# Fitting a minibinder to the strands of a chagasin domain

This site asks a binder to satisfy exposed backbone hydrogen-bonding groups and cover aromatic and aliphatic side chains, all while accommodating the charged residues among them. It lies on the strands and loops of a proteinase inhibitor I42 chagasin domain-containing protein from a Chloroflexota bacterium. Every structure and binding outcome here was computed, and none was measured.

Target sequence: MTFSVSPSTAPPSPTGSIRPVSAGKGFGLIPDQDGQVVMVDADTDIIRLVLDDGWTWNVTADSAYLRLSSFGPLYGNGFTAQYWTFKLLQTGETKVSATGTPSCRSVSPPCDQPDRLYSVTIQTR

Starting binder: MNEEEARALVDVLSKAVSDDTEVDAVMPEDDTVAVQYYNKKDGKARFITFPDDSLEDMVEAVKEELN

The two are predicted to dock like this:
């Protein structure tokens, strides 16, 4: 007999920890790397771009190398940022770019901050 | 998980993990929460993603995996 029964006929549900749904090796792209070429291990599962809060970012990546899987707010110790998680699809050289429009330009009175540019080249080895 | 819960999770985890680990950030998604952490001995970022759950259960799950 190798089947299991529903919780209504078995002991109460476990009180232990939940289990992860995924885990792996990541590489973080941060604002300080703007204009740089970064070396990433070929066995890296994801590339995660983290950019400053306060801008509306339009992020561009080559879909042959990077597939966007999720994006949203990132919460760290005492700060908030924005993240984009990419799955690394193949090894090689590829670029991640972003254009940021200041969010304060949409408020009254609008701020006077310029657009921002971000670009980093990834080399996998 | 909402912003308030995510910030509480980051704060609690930063205090609960071993000295060799630094929790960098928490990223809520639709029905999961990704935890990014840094191993101080090798300097490499890693991630673990869990089903979204109560704060107490999340803390315990992360501690079990990182410690």
């Amino acid at each position: 007999m190798t089947f299991s029964v529903s919780p209504s006929t078995a002991p109460p549900s476990p009180t232990g920890s939940i289990r992860p749904v995924s885990a792996g090796k990541g590489f973080g792209l941060i604002p300080d790397q703007d204009g740089q070429v970064v070396m990433v291990d070929a066995d890296t599962d994801i590339i995660r771009l983290v950019l400053d809060d306060g801008w509306t970012w339009n992020v561009t990546a080559d879909s042959a190398y990077l597939r966007l899987s999720s994006f949203g707010p990132l919460y760290g110790n005492g700060f908030t940022a924005q993240y984009w998680t990419f799955k690394l699809l193949q090894t090689g050289e590829t670029k991640v770019s972003a254009t940021g429009t200041p969010s304060c330009r949409s408020v009254s009175p609008p701020c006077d901050q310029p657009d921002r540019l971000y670009s980093v080249t990834i080399q996998t080895r | 998980m909402n912003e308030e819960e995510a910030r509480a999770l980051v704060d609690v985890l930063s205090k609960a993990v071993s000295d060799d680990t630094e929790v960098d950030a928490v990223m809520p998604e639709d029905d999961t929460v990704a935890v990014q952490y840094y191993n101080k001995k090798d300097g490499k970022a890693r991630f673990i993603t869990f089903p979204d759950d109560s704060l107490e259960d999340m803390v315990e799950a992360v501690k079990e995996e990182l410690n």

In the 67-residue starting binder, helix 1 and strand 1 met the target around its Tyr75, while strand 3 paired with the target's backbone between Val21 and Gly26. Each trial was built on the best design so far, called the reference.

## Trial 1

Carrying M27A and R46K, the binder was predicted to bind worse than the reference. In binder strand 1, Ala27 kept methionine's contacts with target Leu74 and Tyr83 but no longer reached Arg48. Binder position 46, in strand 3, only grazed the target with either side chain. The pose shifted, and neither swap could be blamed alone.

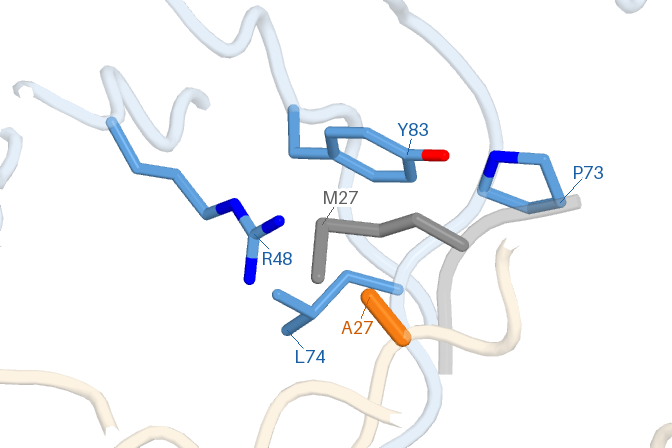
M27A beside target Arg48, Pro73, Leu74 and Tyr83, with the old side chain gray, the new one orange and target residues blue. Here and below, any dashes link polar atoms that lie close in one sampled model; only those that persist from model to model count as bonds in the text.

## Trial 2

In the M27A and I48L variant, predicted recognition of the target was intact. Binder Ala27 retained only target Tyr83, and binder Leu48 gave up isoleucine's contacts with target Pro20 and Ala23. As the pose shifted, binder Glu29 formed a salt bridge with target Arg48. That might have compensated, although it also appeared in trial 1. The reference stayed.

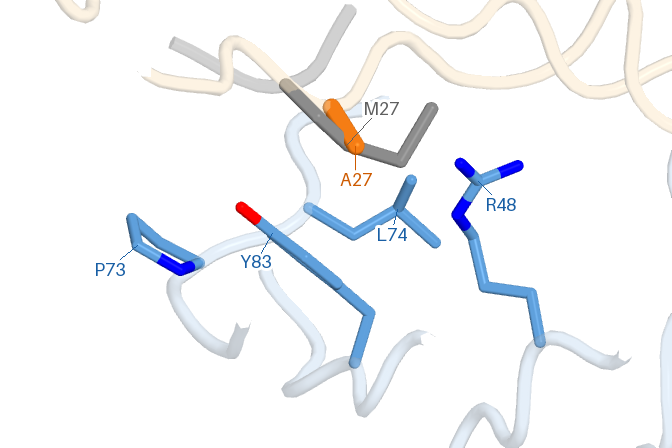
M27A near target Arg48, Pro73, Leu74 and Tyr83.

## Trial 3

The model estimated that E29V left binding about the same. This binder loop residue traded a hydrogen bond to target Ser70 for nonpolar contact with Tyr83 in a shifted pose. The exchange appeared roughly even, and it was not kept.

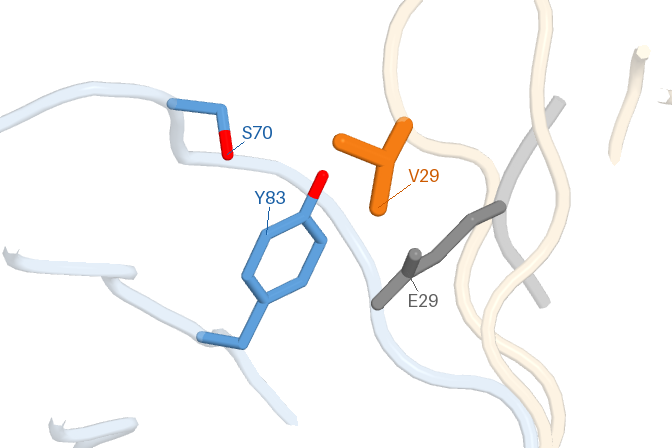
E29V beside target Ser70 and Tyr83.

## Trial 4

The D24I and F47T mutant was expected to bind less avidly than the reference. In binder strand 3, Phe47 had lain against target Ala23, Gly24, Lys25 and Ile46, with a backbone hydrogen bond to Gly24. Thr47 found no lasting partner in the shifted pose, and binder position 24 remained marginal. Losing that surface plausibly hurt, but the swaps came together.

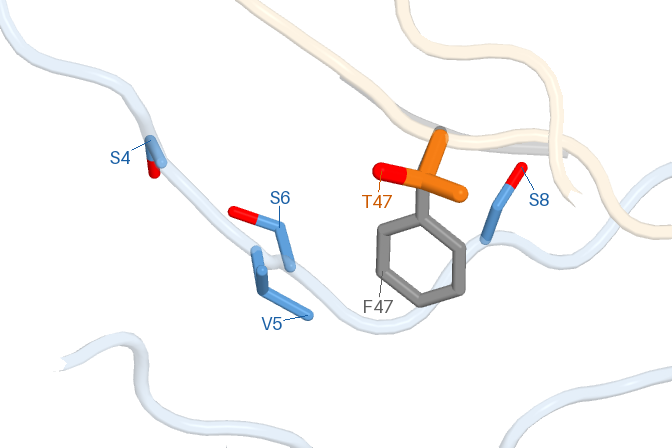
F47T with target Ser4, Val5, Ser6 and Ser8, the old binder laid onto the new pose.

## Trial 5

For the Q36E and E65R variant, predicted affinity held steady. In binder strand 2, Glu36 turned a hydrogen bond with target Arg48 into a salt bridge, while Arg65 in helix 2 lost contact with target Pro20. The effects may have cancelled, or both may have been small. Neither swap was kept.

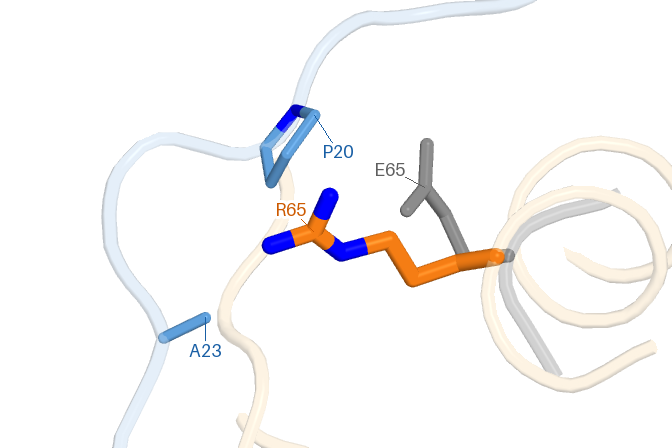
E65R near target Pro20 and Ala23.

## Trial 6

Carrying R7K and A61I, the binder formed a far weaker predicted interaction than the reference. Binder Arg7 had rested on target Tyr75 and hydrogen-bonded to Thr80, and binder Ala61 had touched target Ile18. Lysine lacks arginine's flat, multiply bonding head, and isoleucine might crowd its neighbor, but the variant could not be placed reliably enough to check either idea.

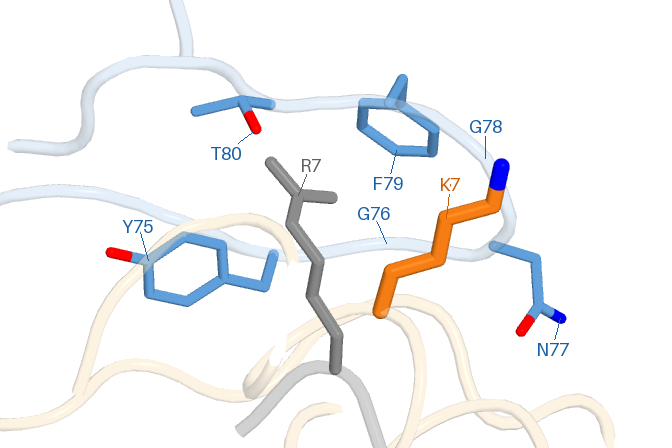
R7K with target Tyr75 through Thr80, the variant laid onto the earlier design's pose.

## Trial 7

With F50Y, the binder was predicted to bind worse than the reference. The ring, in binder strand 3, still met target Ile18 and Pro20 but lost Arg19, and binder Lys44 lost its salt bridge to target Asp41. Only a hydroxyl had been added, suggesting that this largely nonpolar patch accommodated it poorly.

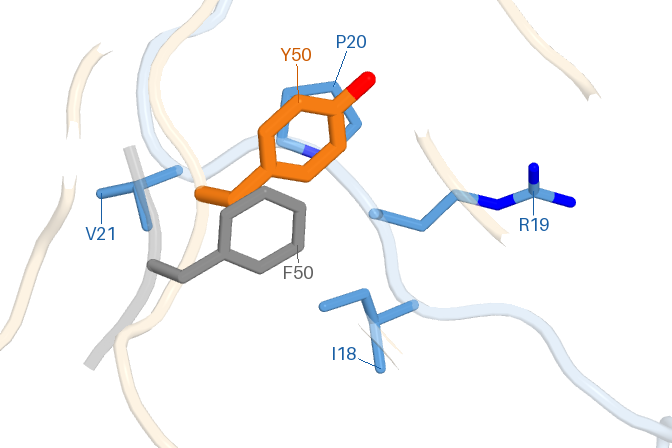
F50Y beside target Ile18, Arg19, Pro20 and Val21.

## Trial 8

In the E3M and M27W variant, modelled recognition was poorer. Both binder residues kept their target partners: Tyr75 for Met3, and Arg48, Leu74 and Tyr83 for Trp27. However, the pose shifted and binder Pro28 left target Tyr75. The bulky indole may have displaced its neighbor, though its effect was not isolated.

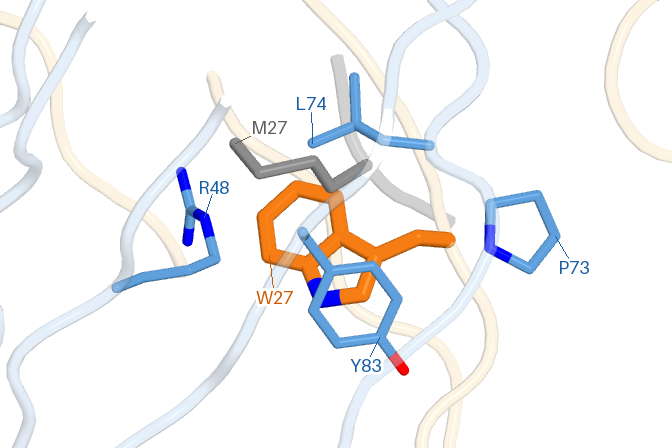
M27W against target Arg48, Pro73, Leu74 and Tyr83.

## Trial 9

The model estimated that F47S and T49D boosted binding. Binder Ser47 gave up phenylalanine's broad contacts and hydrogen-bonded to target Arg48, while binder Asp49 lost threonine's bonds to target Val21 and Ser22 and merely brushed Arg48. In the shifted pose, binder Glu22 and Asp24 formed salt bridges with target Arg19, and binder Glu29 formed one with target Arg48. Better pairing with these arginines may explain the gain. Both swaps entered the new reference.

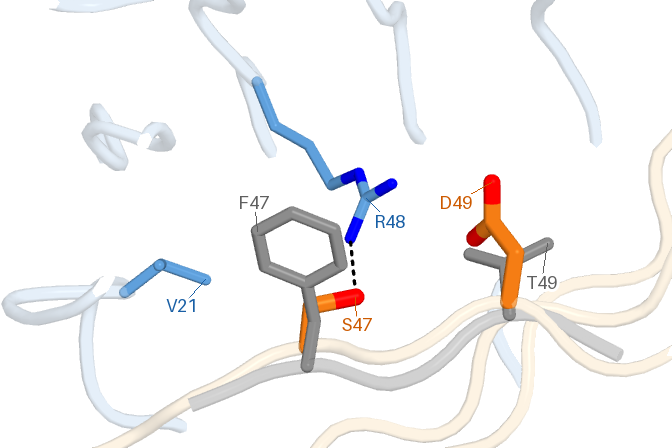
F47S and T49D with target Val21 and Arg48, the old binder laid onto the new pose.

## Trial 10

The A6G mutant was expected to bind about as avidly as the reference. Removing this methyl from binder helix 1 loosened contact with target Tyr75, which binder Arg7 and Val10 also left. Binder Met1 met the ring instead, perhaps making up the difference. The reference kept Ala6.

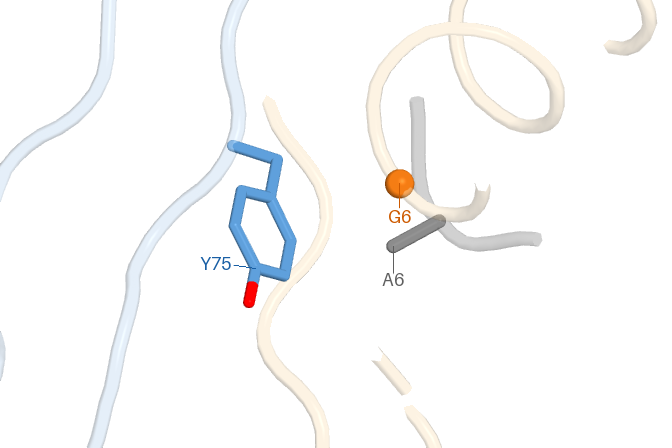
A6G beside target Tyr75.

## Trial 11

For the E22L and D24G variant, predicted affinity declined sharply. Both acids in binder strand 1 lost their salt bridges to target Arg19, and the binder adopted a different pose. The missing charges were a likely cause, although glycine could also have loosened the strand.

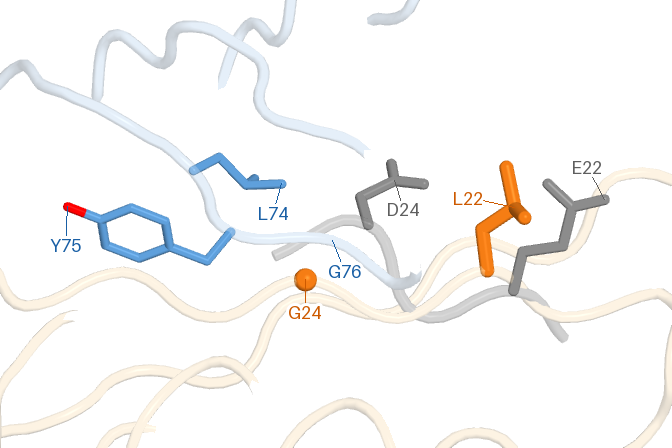
D24G and E22L with target Leu74, Tyr75 and Gly76, the old binder laid onto the new pose.

## Trial 12

Carrying P28A and T32R, the binder made a much weaker modelled interaction than the reference. Binder Pro28 had lain against target Tyr75, with a backbone hydrogen bond to Tyr83. Alanine kept neither, and binder Arg32 only skimmed target Ser70. Proline's rigid ring may have organized this end of strand 1, but the added charge could also have mattered.

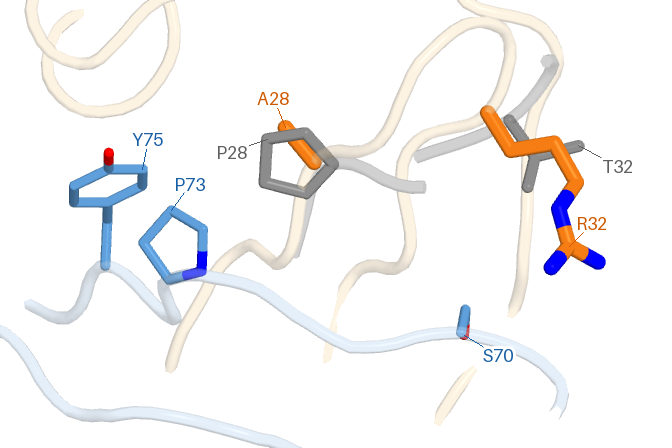
P28A and T32R near target Ser70, Pro73 and Tyr75.

## Trial 13

With E3Q and S47D, the binder was predicted to bind worse than the reference. Binder Gln3 still touched target Tyr75, while binder Asp47 gained a salt bridge to target Arg48 and contact with Val21. These contacts did not explain the decline. One possibility was the cost of stripping water from another acid near binder Asp49.

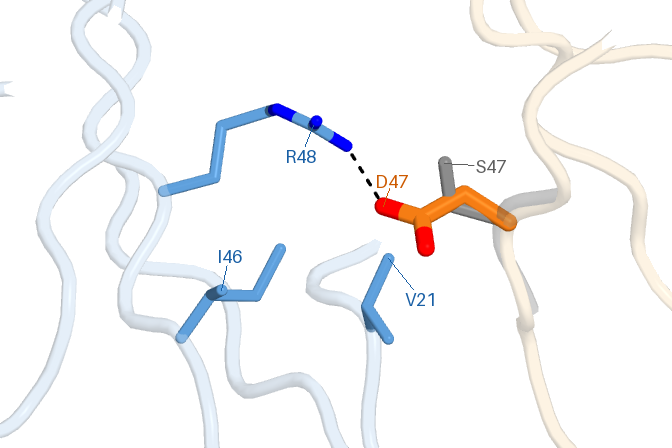
S47D beside target Val21, Ile46 and Arg48.

## Trial 14

In the E29D and A45V variant, predicted recognition was essentially unchanged, although the pose was different. The shorter binder Asp29 lost target Arg48 and Ser70. Binder Val45 paired its backbone with target Gly26 instead of Ser22 and Ala23, and touched Phe27. The new strand alignment may have offset the lost salt bridge. The reference stayed.

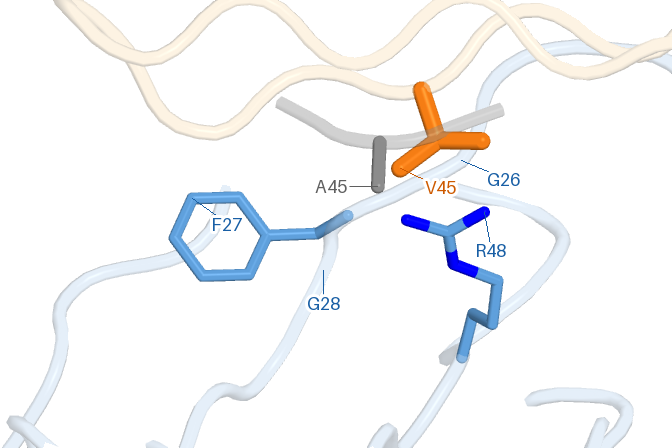
A45V with target Gly26, Phe27, Gly28 and Arg48, the old binder laid onto the new pose.

## Trial 15

The model estimated that A25P and Q36K greatly diminished binding, and it found no dependable placement. Binder Ala25 had touched target Leu74, and binder Gln36 had met target Val21 and the backbone of Arg19. Proline could have distorted strand 1, or lysine could have been repelled by the target's arginines.

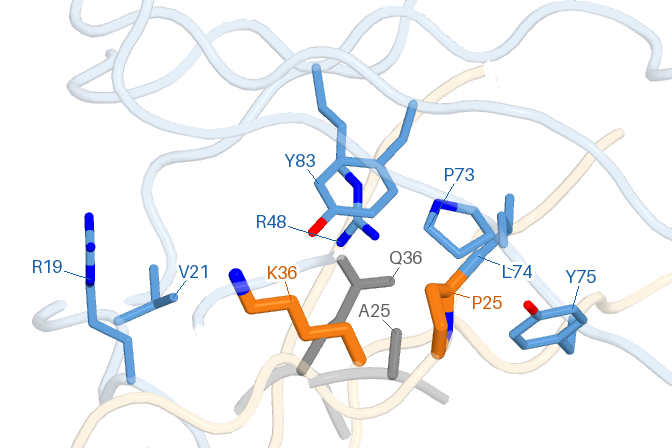
A25P and Q36K with target Arg19, Val21, Arg48, Pro73, Leu74, Tyr75 and Tyr83.

## Trial 16

The Q36F mutant was expected to bind more avidly than the reference. Binder position 36 left target Arg19 and Val21 as the pose shifted, and the new ring settled against target Gly28, Ile30, Val50 and Leu74. Covering this nonpolar patch probably outweighed the lost polar contacts, including binder Glu22's salt bridge to target Arg19. This became the reference.

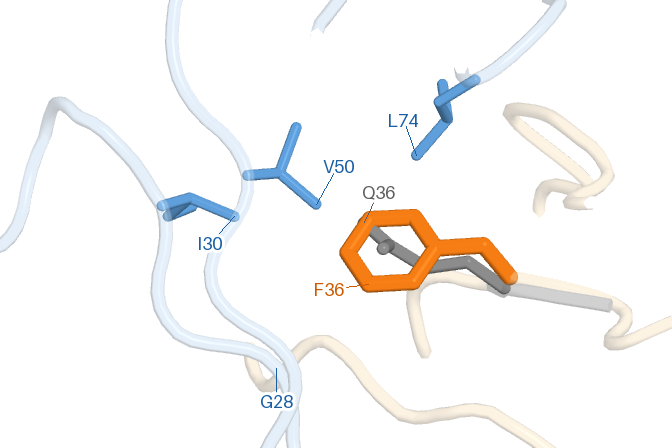
Q36F against target Gly28, Ile30, Val50 and Leu74, the old binder laid onto the new pose.

## Trial 17

For the M27A and A45V variant, predicted affinity improved. Binder Val45 kept the backbone bond to target Gly28 and reached Ile30. Binder Ala27 retained only target Tyr83, while binder Phe36 exchanged target Gly28 and Ile30 for Arg48, which methionine had vacated. Neither swap had featured in an earlier gain, so the benefit may have depended on their pairing or on Phe36. Both were carried forward.

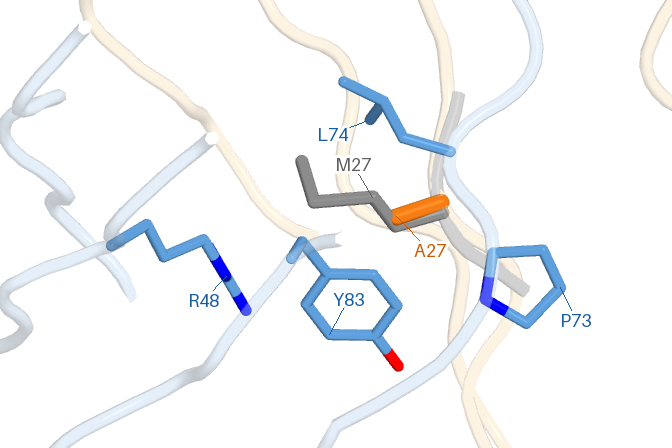
M27A with target Arg48, Pro73, Leu74 and Tyr83.

## Trial 18

Carrying D24I, the binder formed a weaker predicted interaction than the reference. Aspartate had made only glancing contacts in this pose, and isoleucine gained one with target Phe79. Elsewhere, binder Ile48 left target Pro20 and binder Asp49 lost its backbone bond to target Val21. The local gain seemingly came at the expense of strand 3.

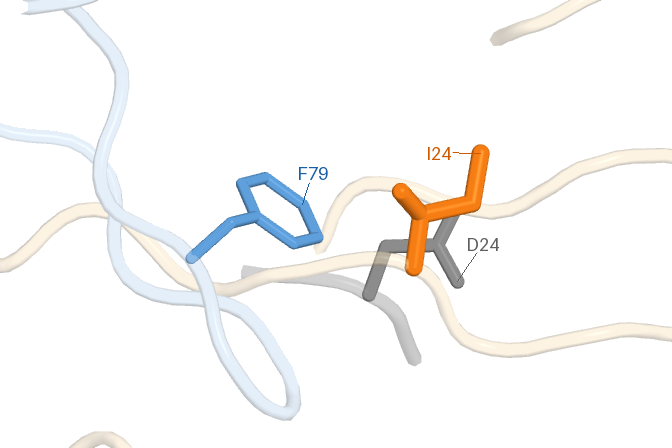
D24I beside target Phe79.

## Trial 19

With E3K and K44R, the binder was predicted to bind far worse than the reference. Binder Arg44 stayed on target Phe27 and traded a hydrogen bond to the Met39 backbone for a salt bridge with Asp41. Binder Lys3 still touched target Tyr75, but binder Arg7 no longer did. The charge reversal may have disturbed helix 1, though neither swap was tested alone.

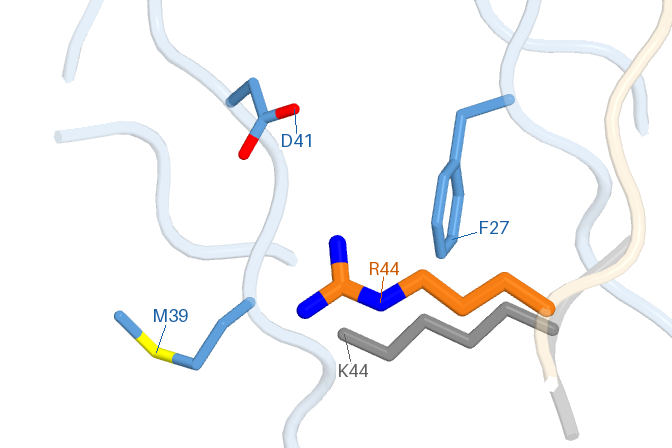
K44R near target Phe27, Met39 and Asp41.

## What this target wants from a binder

The best design came from trial 17. It carried M27A, Q36F, A45V, F47S and T49D, and was predicted to bind far better than the start, with a confidently modelled interface.

Final binder: MNEEEARALVDVLSKAVSDDTEVDAVAPEDDTVAVFYYNKKDGKVRSIDFPDDSLEDMVEAVKEELN

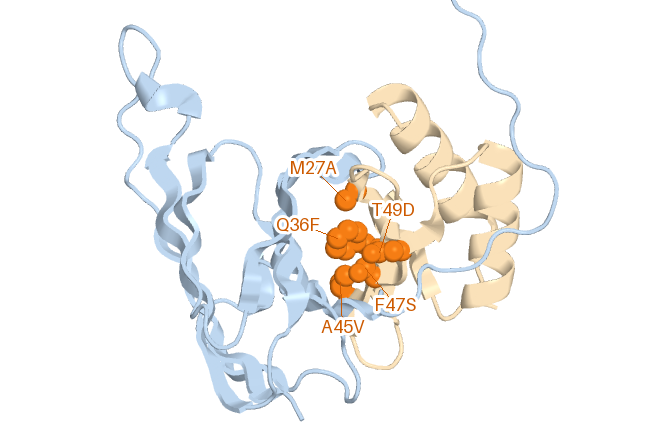
The final complex, with the target pale blue, the binder pale orange and side chains that differ from the start as orange spheres.

The predictions favored a binder anchored by backbone pairing, with its residues 26, 45, 47 and 49 bonded to target Tyr75, Gly28, Gly26 and Val21, respectively. Binder Glu3, Ala6, Arg7 and Pro28 surrounded target Tyr75, although the methyl of Ala6 appeared dispensable.

The clearest single gain was a nonpolar ring at binder position 36, which finally lay against target Arg48, Val50 and Leu74. Alongside it, the favored combination was a small side chain at 27 and valine at 45. Target Arg48 took polar partners in binder Glu29, Ser47 and Asp49, and target Pro20 preferred phenylalanine to tyrosine at binder position 50.

The predictions argued most directly against a hydroxyl on binder Phe50 and isoleucine in place of binder Asp24. Paired swaps also cautioned against proline at binder position 25 and against replacing binder Glu3, Arg7 or Pro28. An extra salt bridge was never a guarantee of better predicted binding, so each swap had to be judged by its effect on the whole pose.